Target, the DUF2007 domain-containing protein from Hyphomicrobiales: MEIIARVPDATLARSLIVALRAYGFHPEDAQDGGLPGITDPIFGRGVPIRVPEEEAEDCRVLAAELLKEMQAR

Starting nanobody, numbered sequentially along the chain: QVQLVESGGGLVRPGGSLRLSCAASGSIFDFLIMGWYRQAPGKQRELVARIFIAGTTNYADSVKGRFTISRDNAKNAVYLQMNSLKPEDTAVYYCNAQSRSNLSLEYWGQGTQVTVSS

Predicted starting complex, target first:
């Protein structure tokens, strides 16, 4: 798994994951699947979005373009 | 402006092979995603295969293992190698491209007929 984006909040992270899955990529869920506080937008660098390594290069480019569209509103 | 021109369609018997080509009149580096869709009479257009700028591919379940999408950046072209063709693969095949800088901006080719029949 490789981190391909960091987003400022969990709602945006979930929306991005749904969009990436619609394009056929396999991002992990953006939830706190591990220990509480491991991913913390207040104290960290935002919510990380992870994908398999073999998808990472294209998924990083796609995520950047999707985020532009989502945040332009 | 950008034009996409498909070629390589035709009539083939079941089990046969065809290779579709899609030539772009502009730079294919302007596109994040290029792909092939098909539409049979009376059916909705469906995704067949897509390829992203760095080479990631995605296939419809119905064609996995039989079709291979590829791109040739030097020739400004995208290809669909179709093996083990079946009658249900009969459709008009369309080349599609989505802009790198605006995902809502799409371009479509004219379509090429593929017919798989005894």
């Amino acid at each position: 798994m490789e981190i391909i984006a960091r987003v400022p909040d969990a709602t945006l992270a979930r929306s991005l994951i749904v969009a990436l899955r619609a394009y056929g990529f396999h991002p992990e869920d953006a939830q706190d699947g591990g220990l509480p506080g491991i991913t913390d937008p207040i104290f960290g660098r935002g919510v990380p979005i992870r994908v398999p390594e073999e998808e990472a290069e294209d998924c990083r480019v796609l995520a950047a373009e999707l985020l532009k569209e989502m945040q332009a509103r | 402006q950008v034009q996409l021109v498909e070629s390589g369609g035709g009539l083939v018997r079941p089990g046969g092979s065809l290779r579709l080509s899609c030539a772009a009149s502009g730079s294919i580096f302007d596109f994040l995603i290029m792909g092939w869709y098909r539409q049979a009479p009376g059916k909705q257009r469906e995704l067949v295969a897509r390829i992203f700028i760095a080479g990631t591919t995605n296939y419809a379940d119905s064609v996995k293992g039989r079709f291979t999408i590829s791109r040739d950046n030097a020739k400004n072209a995208v290809y669909l190698q179709m093996n083990s063709l079946k009658p249900e693969d009969t459709a008009v095949y369309y080349c599609n491209a989505q802009s790198r800088s605006n995902l809502s901006l799409e371009y479509w080719g004219q379509g090429t007929q593929v017919t798989v029949s005894s």

All structures and effects described here were computed, not measured, and real binding may differ.

## Step 1

Leu32Tyr and Phe52Val replaced binder residues that lay against target Val61 and Leu62, and against Tyr23, Phe25 and Asp58, respectively. The predicted result was a large loss in affinity. No reliable pose emerged. Tyrosine may have crowded its site, or valine may have left a gap among the target's aromatic rings.

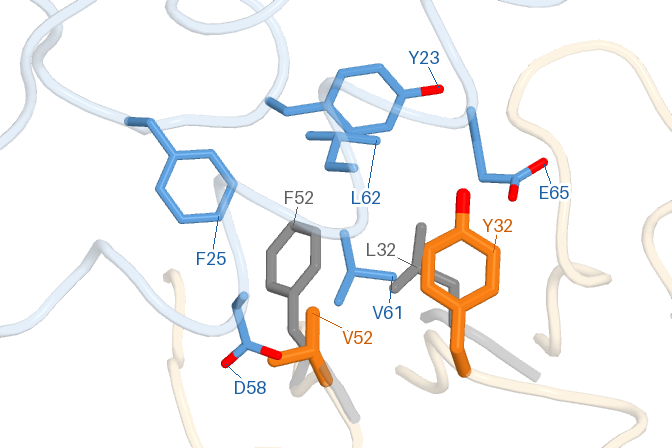
Leu32Tyr and Phe52Val overlaid on the earlier pose near target Tyr23, Phe25, Val61 and Leu62, with old side chains gray, new ones orange and target residues blue. In every panel, a dashed line is a polar contact in that particular model; the text goes by what most predictions agree on, which may be fewer bonds.

## Step 2

Ile53Lys changed a CDR2 residue whose backbone hydrogen-bonded to target Asp58. The mutation was predicted to help binding and entered the working design. The bond persisted, binder Arg50 gained one to the target's Ala22 backbone, and binder Phe52 and Arg100 reached target Leu62 and Val61, respectively. The lysine side chain made no contact, so its effect was probably indirect.

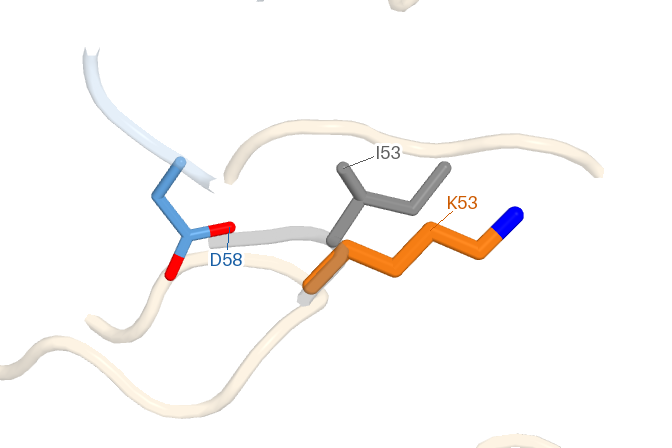
Ile53Lys beside target Asp58.

## Step 3

Lys53Met altered the same residue, still bonded to target Asp58 through its backbone. The modelled interaction was essentially unaffected, and lysine was retained. Methionine kept that bond, although binder Arg50 lost its link to target Ala22. Positive charge therefore seemed unnecessary here.

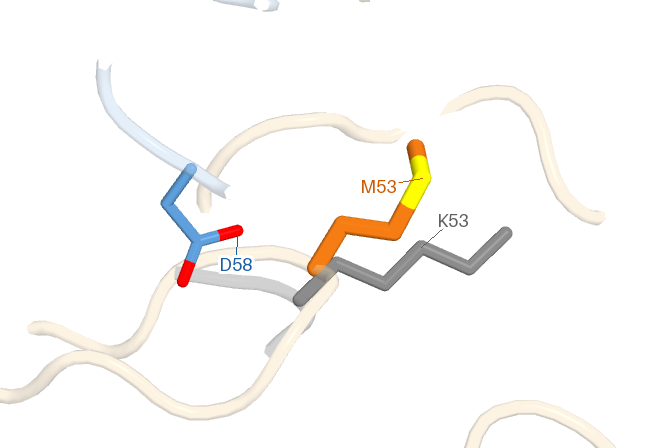
Lys53Met beside target Asp58.

## Step 4

Phe52Tyr and Thr56Trp came next. Phe52 had touched target Tyr23, Phe25, Asp58 and Leu62; Thr56 had touched Phe25 and bonded to Asp58 through both backbone and side chain. This binder was predicted to outperform the working design and replaced it.

Tyr52 hydrogen-bonded to the target's Tyr23 backbone and stayed against Phe25 and Asp58. Trp56 gave up the side-chain bond to Asp58 but reached Glu54 and Glu55. Both it and binder Asn58 bonded to the target's Gly24 backbone, while the Ala22 bond disappeared. Rings bearing hydrogen-bond donors plausibly suited this loop's exposed backbone, though neither mutation was tested alone.

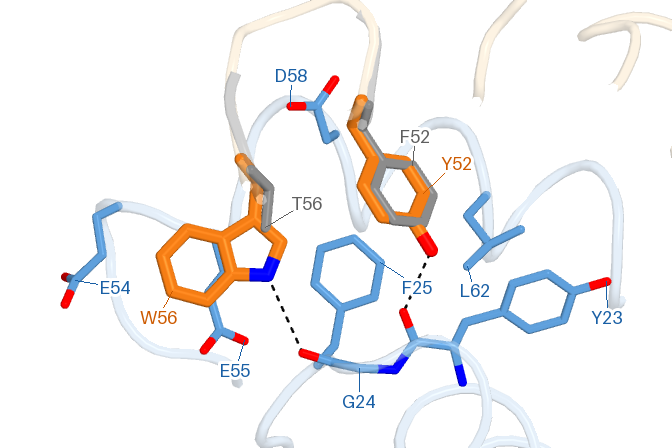
Phe52Tyr and Thr56Trp among target Tyr23, Gly24, Phe25, Glu55 and Asp58.

## Step 5

Arg50Pro and Tyr52Leu replaced two residues bonded to the target's Tyr23 backbone; Tyr52 also rested on Phe25 and Asp58. When they were introduced, predicted binding was greatly weakened, and the binder could not be placed reliably. Neither new side chain could donate a hydrogen bond, and proline may also have distorted its strand.

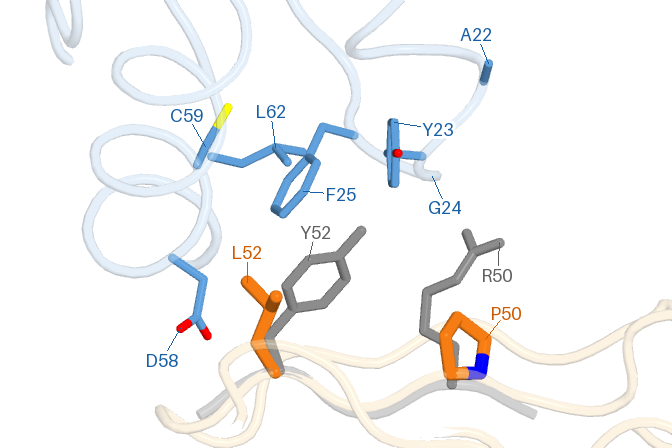
Arg50Pro and Tyr52Leu overlaid on the earlier pose near target Tyr23, Phe25 and Asp58.

## Step 6

Ala54Gly and Trp56Tyr were combined. Ala54 had touched target Glu57 and bonded to Asp58; Trp56 had contacted Gly24, Phe25, Glu54, Glu55 and Asp58. The pair was predicted to stabilize the complex and was carried forward.

Tyr56 kept its Gly24 and Asp58 bonds and added one to Glu55, though it left Glu54. Gly54 kept only the backbone bond to Asp58, and binder Lys53 lost its own. A hydroxyl meeting the Glu55 carboxylate may have contributed, but glycine's share was not isolated.

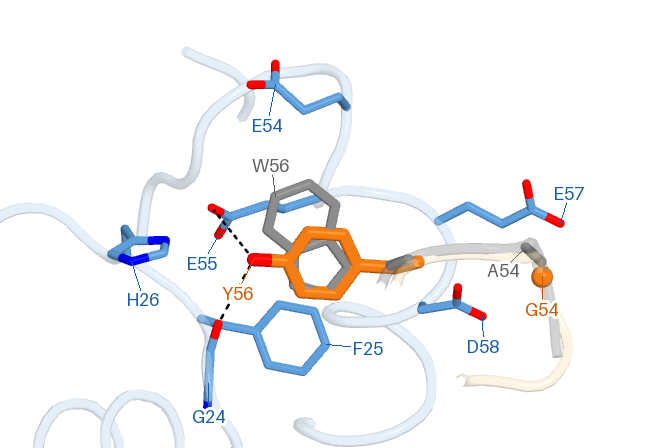
Ala54Gly and Trp56Tyr near target Gly24, Phe25, Glu55, Glu57 and Asp58.

## Step 7

Phe29Ser changed a CDR1 residue without persistent target contact, and Gly54Ala one bonded to target Asp58. The prediction pointed to a loss in affinity, and neither was kept. Ser29 stayed clear of the target, Ala54 regained Glu57, and binder Lys53 bonded to Asp58 again. These contacts did not explain the loss; Phe29 may have supported the binder's own loop.

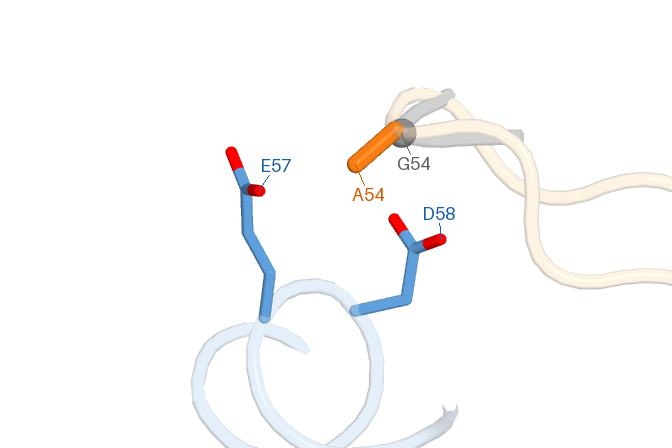
Gly54Ala beside target Glu57 and Asp58.

## Step 8

Gln98Val replaced a CDR3 residue hydrogen-bonded to target Tyr23. It neither helped nor hurt predicted binding and was not adopted. Valine made no lasting contact, and binder Arg100 left target Glu65, suggesting that both interactions were dispensable.

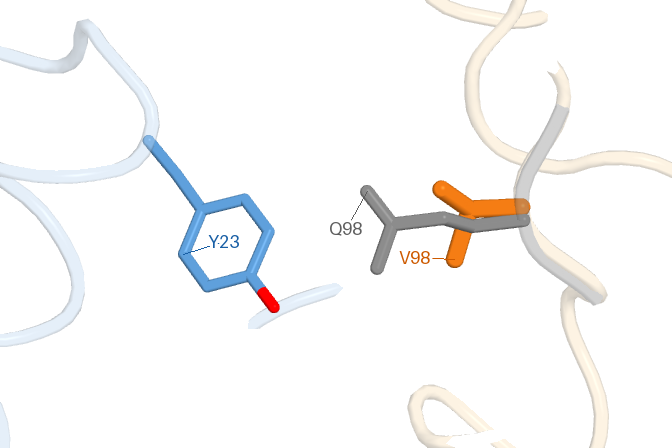
Gln98Val beside target Tyr23.

## Step 9

Gly54Ala and Gln98Val were paired, at residues bonded to target Asp58 and Tyr23, respectively. The modelled interaction was about the same, and the working design stood. Ala54 touched Glu57, Val98 made no contact, and binder Tyr56 gained a bond to target His26 while Arg100 left Glu65. Alanine thus seemed tolerated, making Phe29Ser the likelier liability in step 7.

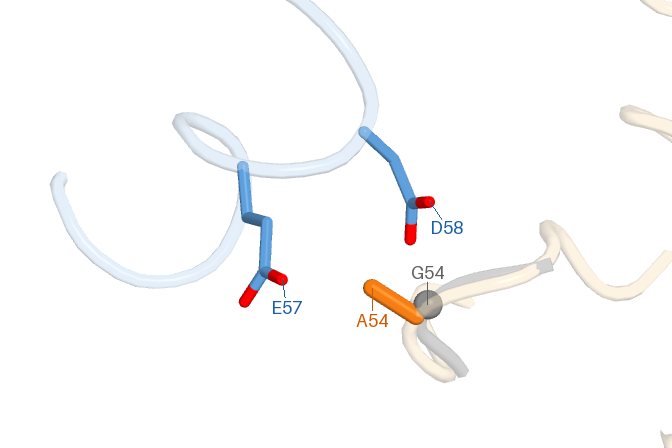
Gly54Ala next to target Glu57 and Asp58.

## Step 10

Ser99Asp changed a CDR3 residue with no regular target contact. This binder was predicted to perform like the working design, which was retained. Binder Arg100 left target Glu65, but the aspartate stayed off the interface, probably explaining why its charge was tolerated.

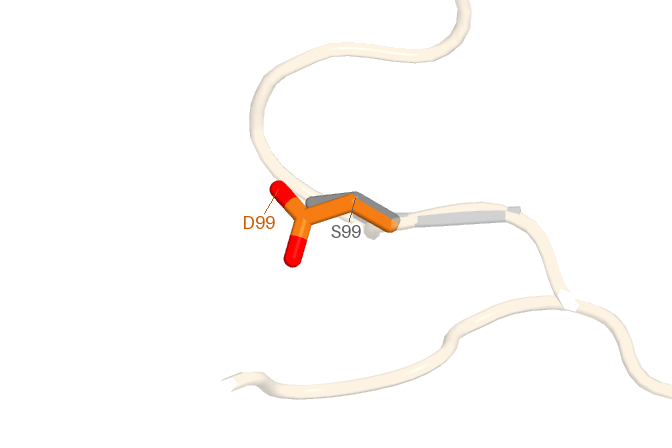
Ser99Asp, with no target residue close enough to draw.

## Step 11

Arg50Phe and Tyr52Phe replaced the two residues bonded to the target's Tyr23 backbone. With both introduced, predicted binding was much weaker, and they were discarded. Both rings lay against Tyr23 without bonding to it. Binder Tyr56 also lost its Glu55 bond, and binder Asn58 left target Gly24. Nonpolar contact apparently could not substitute for this hydrogen-bond network.

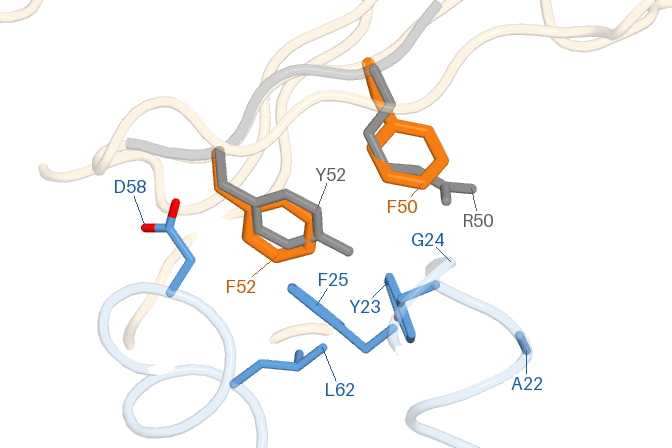
Arg50Phe and Tyr52Phe near target Tyr23, Gly24, Phe25 and Asp58.

## Step 12

Gly55Asp and Leu103Phe were tested together. Gly55 had bonded through its backbone to target Asp58; Leu103 had rested on Leu62, Glu65 and Leu66, with a backbone bond to Glu69. The pair was predicted to destabilize the complex severely, and no dependable pose remained. Aspartate may have repelled Asp58, or phenylalanine may have fitted poorly against the helix.

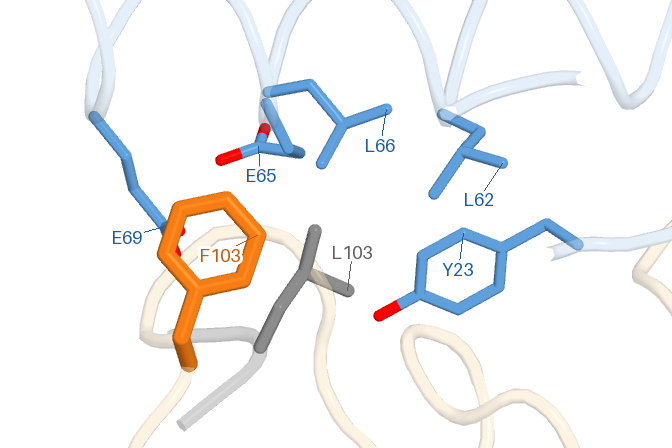
Leu103Phe overlaid on the earlier pose near target Leu62, Glu65, Leu66 and Glu69.

## Step 13

Gly55Asp, at the residue bonded to target Asp58, was combined with Arg100Gly, at one touching Val61 and Glu65. A large drop in affinity was predicted, again without a credible pose. The shared aspartate was a likely culprit, through charge repulsion or strain in the turn, although removing the arginine may have contributed.

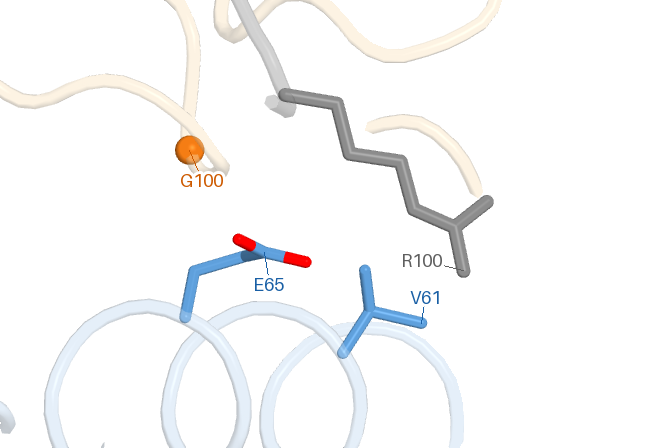
Arg100Gly overlaid on the earlier pose near target Val61 and Glu65.

## Step 14

Asn58Gly removed a binder side chain that touched target Gly24 and bonded to its backbone. It hurt predicted binding badly and was dropped. Glycine made no lasting contact. This single mutation suggested that the asparagine anchored the target loop, though glycine may also have loosened the binder's strand.

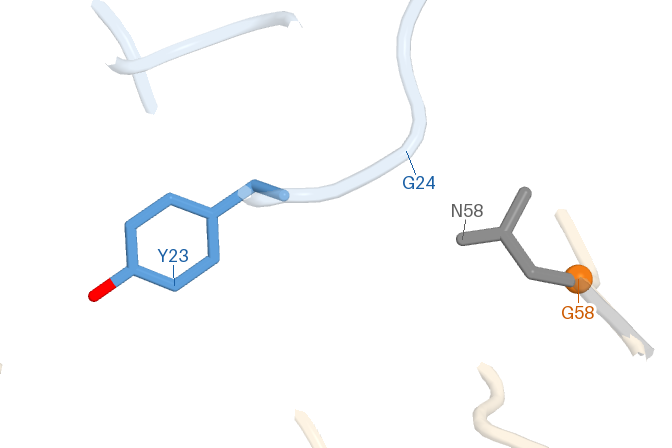
Asn58Gly near target Tyr23 and Gly24.

## Step 15

Tyr52Leu and Asn58Arg replaced the binder residues bonded to the target backbone at Tyr23 and Gly24, respectively. The modelled interaction suffered greatly, and placement became unreliable. Leucine lacked both ring and hydroxyl, and arginine may have been too long for the asparagine's site.

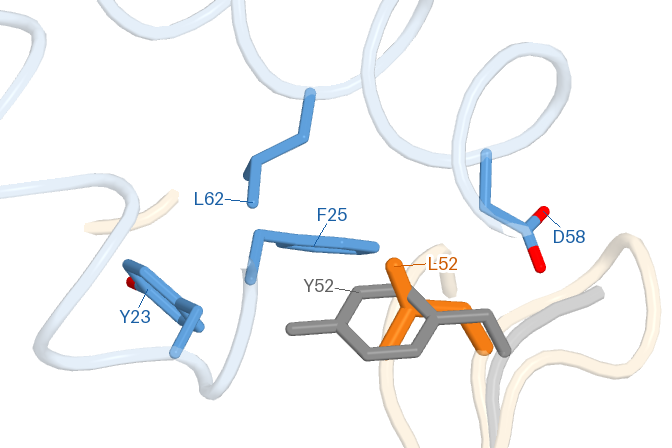
Tyr52Leu near target Tyr23, Phe25, Asp58 and Leu62.

## Step 16

Tyr52Phe and Tyr56Thr restored starting residues in place of tyrosines bonded to target Tyr23 and to Gly24, Glu55 and Asp58, respectively. This binder was predicted to underperform the working design and was set aside. Phe52 regained Leu62 and Thr56 its side-chain bond to Asp58, but the tyrosines' bonds to Tyr23, Gly24 and Glu55 vanished, and binder Asn58 left Gly24. The tyrosines probably helped hold that network together.

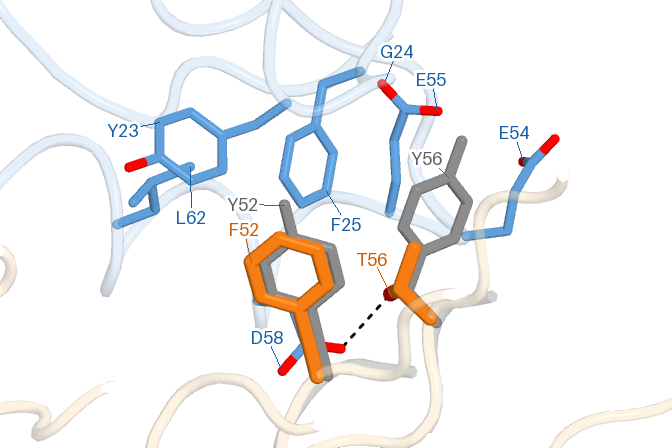
Tyr52Phe and Tyr56Thr among target Tyr23, Gly24, Phe25, Glu55 and Asp58.

## Final design

The best design, from step 6, carried Phe52Tyr, Ile53Lys, Ala54Gly and Thr56Tyr. It was predicted to bind far better than the start, with moderate confidence in its interface.

Final sequence: QVQLVESGGGLVRPGGSLRLSCAASGSIFDFLIMGWYRQAPGKQRELVARIYKGGYTNYADSVKGRFTISRDNAKNAVYLQMNSLKPEDTAVYYCNAQSRSNLSLEYWGQGTQVTVSS

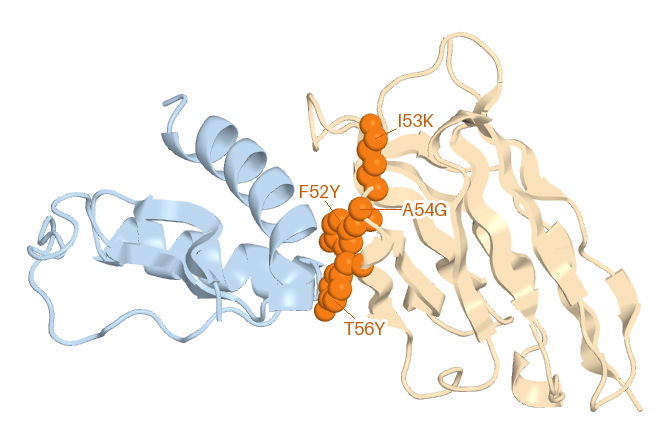
The final complex, with the target pale blue, the binder pale orange and side chains differing from the start as orange spheres.

The predictions favored hydrogen-bond donors facing the target's Tyr23 and Gly24 backbone, supplied by binder Arg50, Tyr52, Tyr56 and Asn58. The tyrosine rings also covered target Phe25, and Tyr56 bonded to Glu55. Target Asp58 was held by the binder backbone at positions 54 to 56, with glycine or alanine at 54 and glycine at 55. Binder Leu32, Ile33 and Leu103 provided nonpolar contact with target Tyr23, Val61, Leu62 and Leu66. Lysine or methionine suited binder position 53, and positions 98 and 99 tolerated the changes tried.

The predictions most clearly disfavored removing the binder's Asn58 side chain. On evidence from paired mutations only, they also argued against a nonaromatic residue at 52, loss of Arg50 or Phe29, and aspartate at 55 beside the target's acidic helix.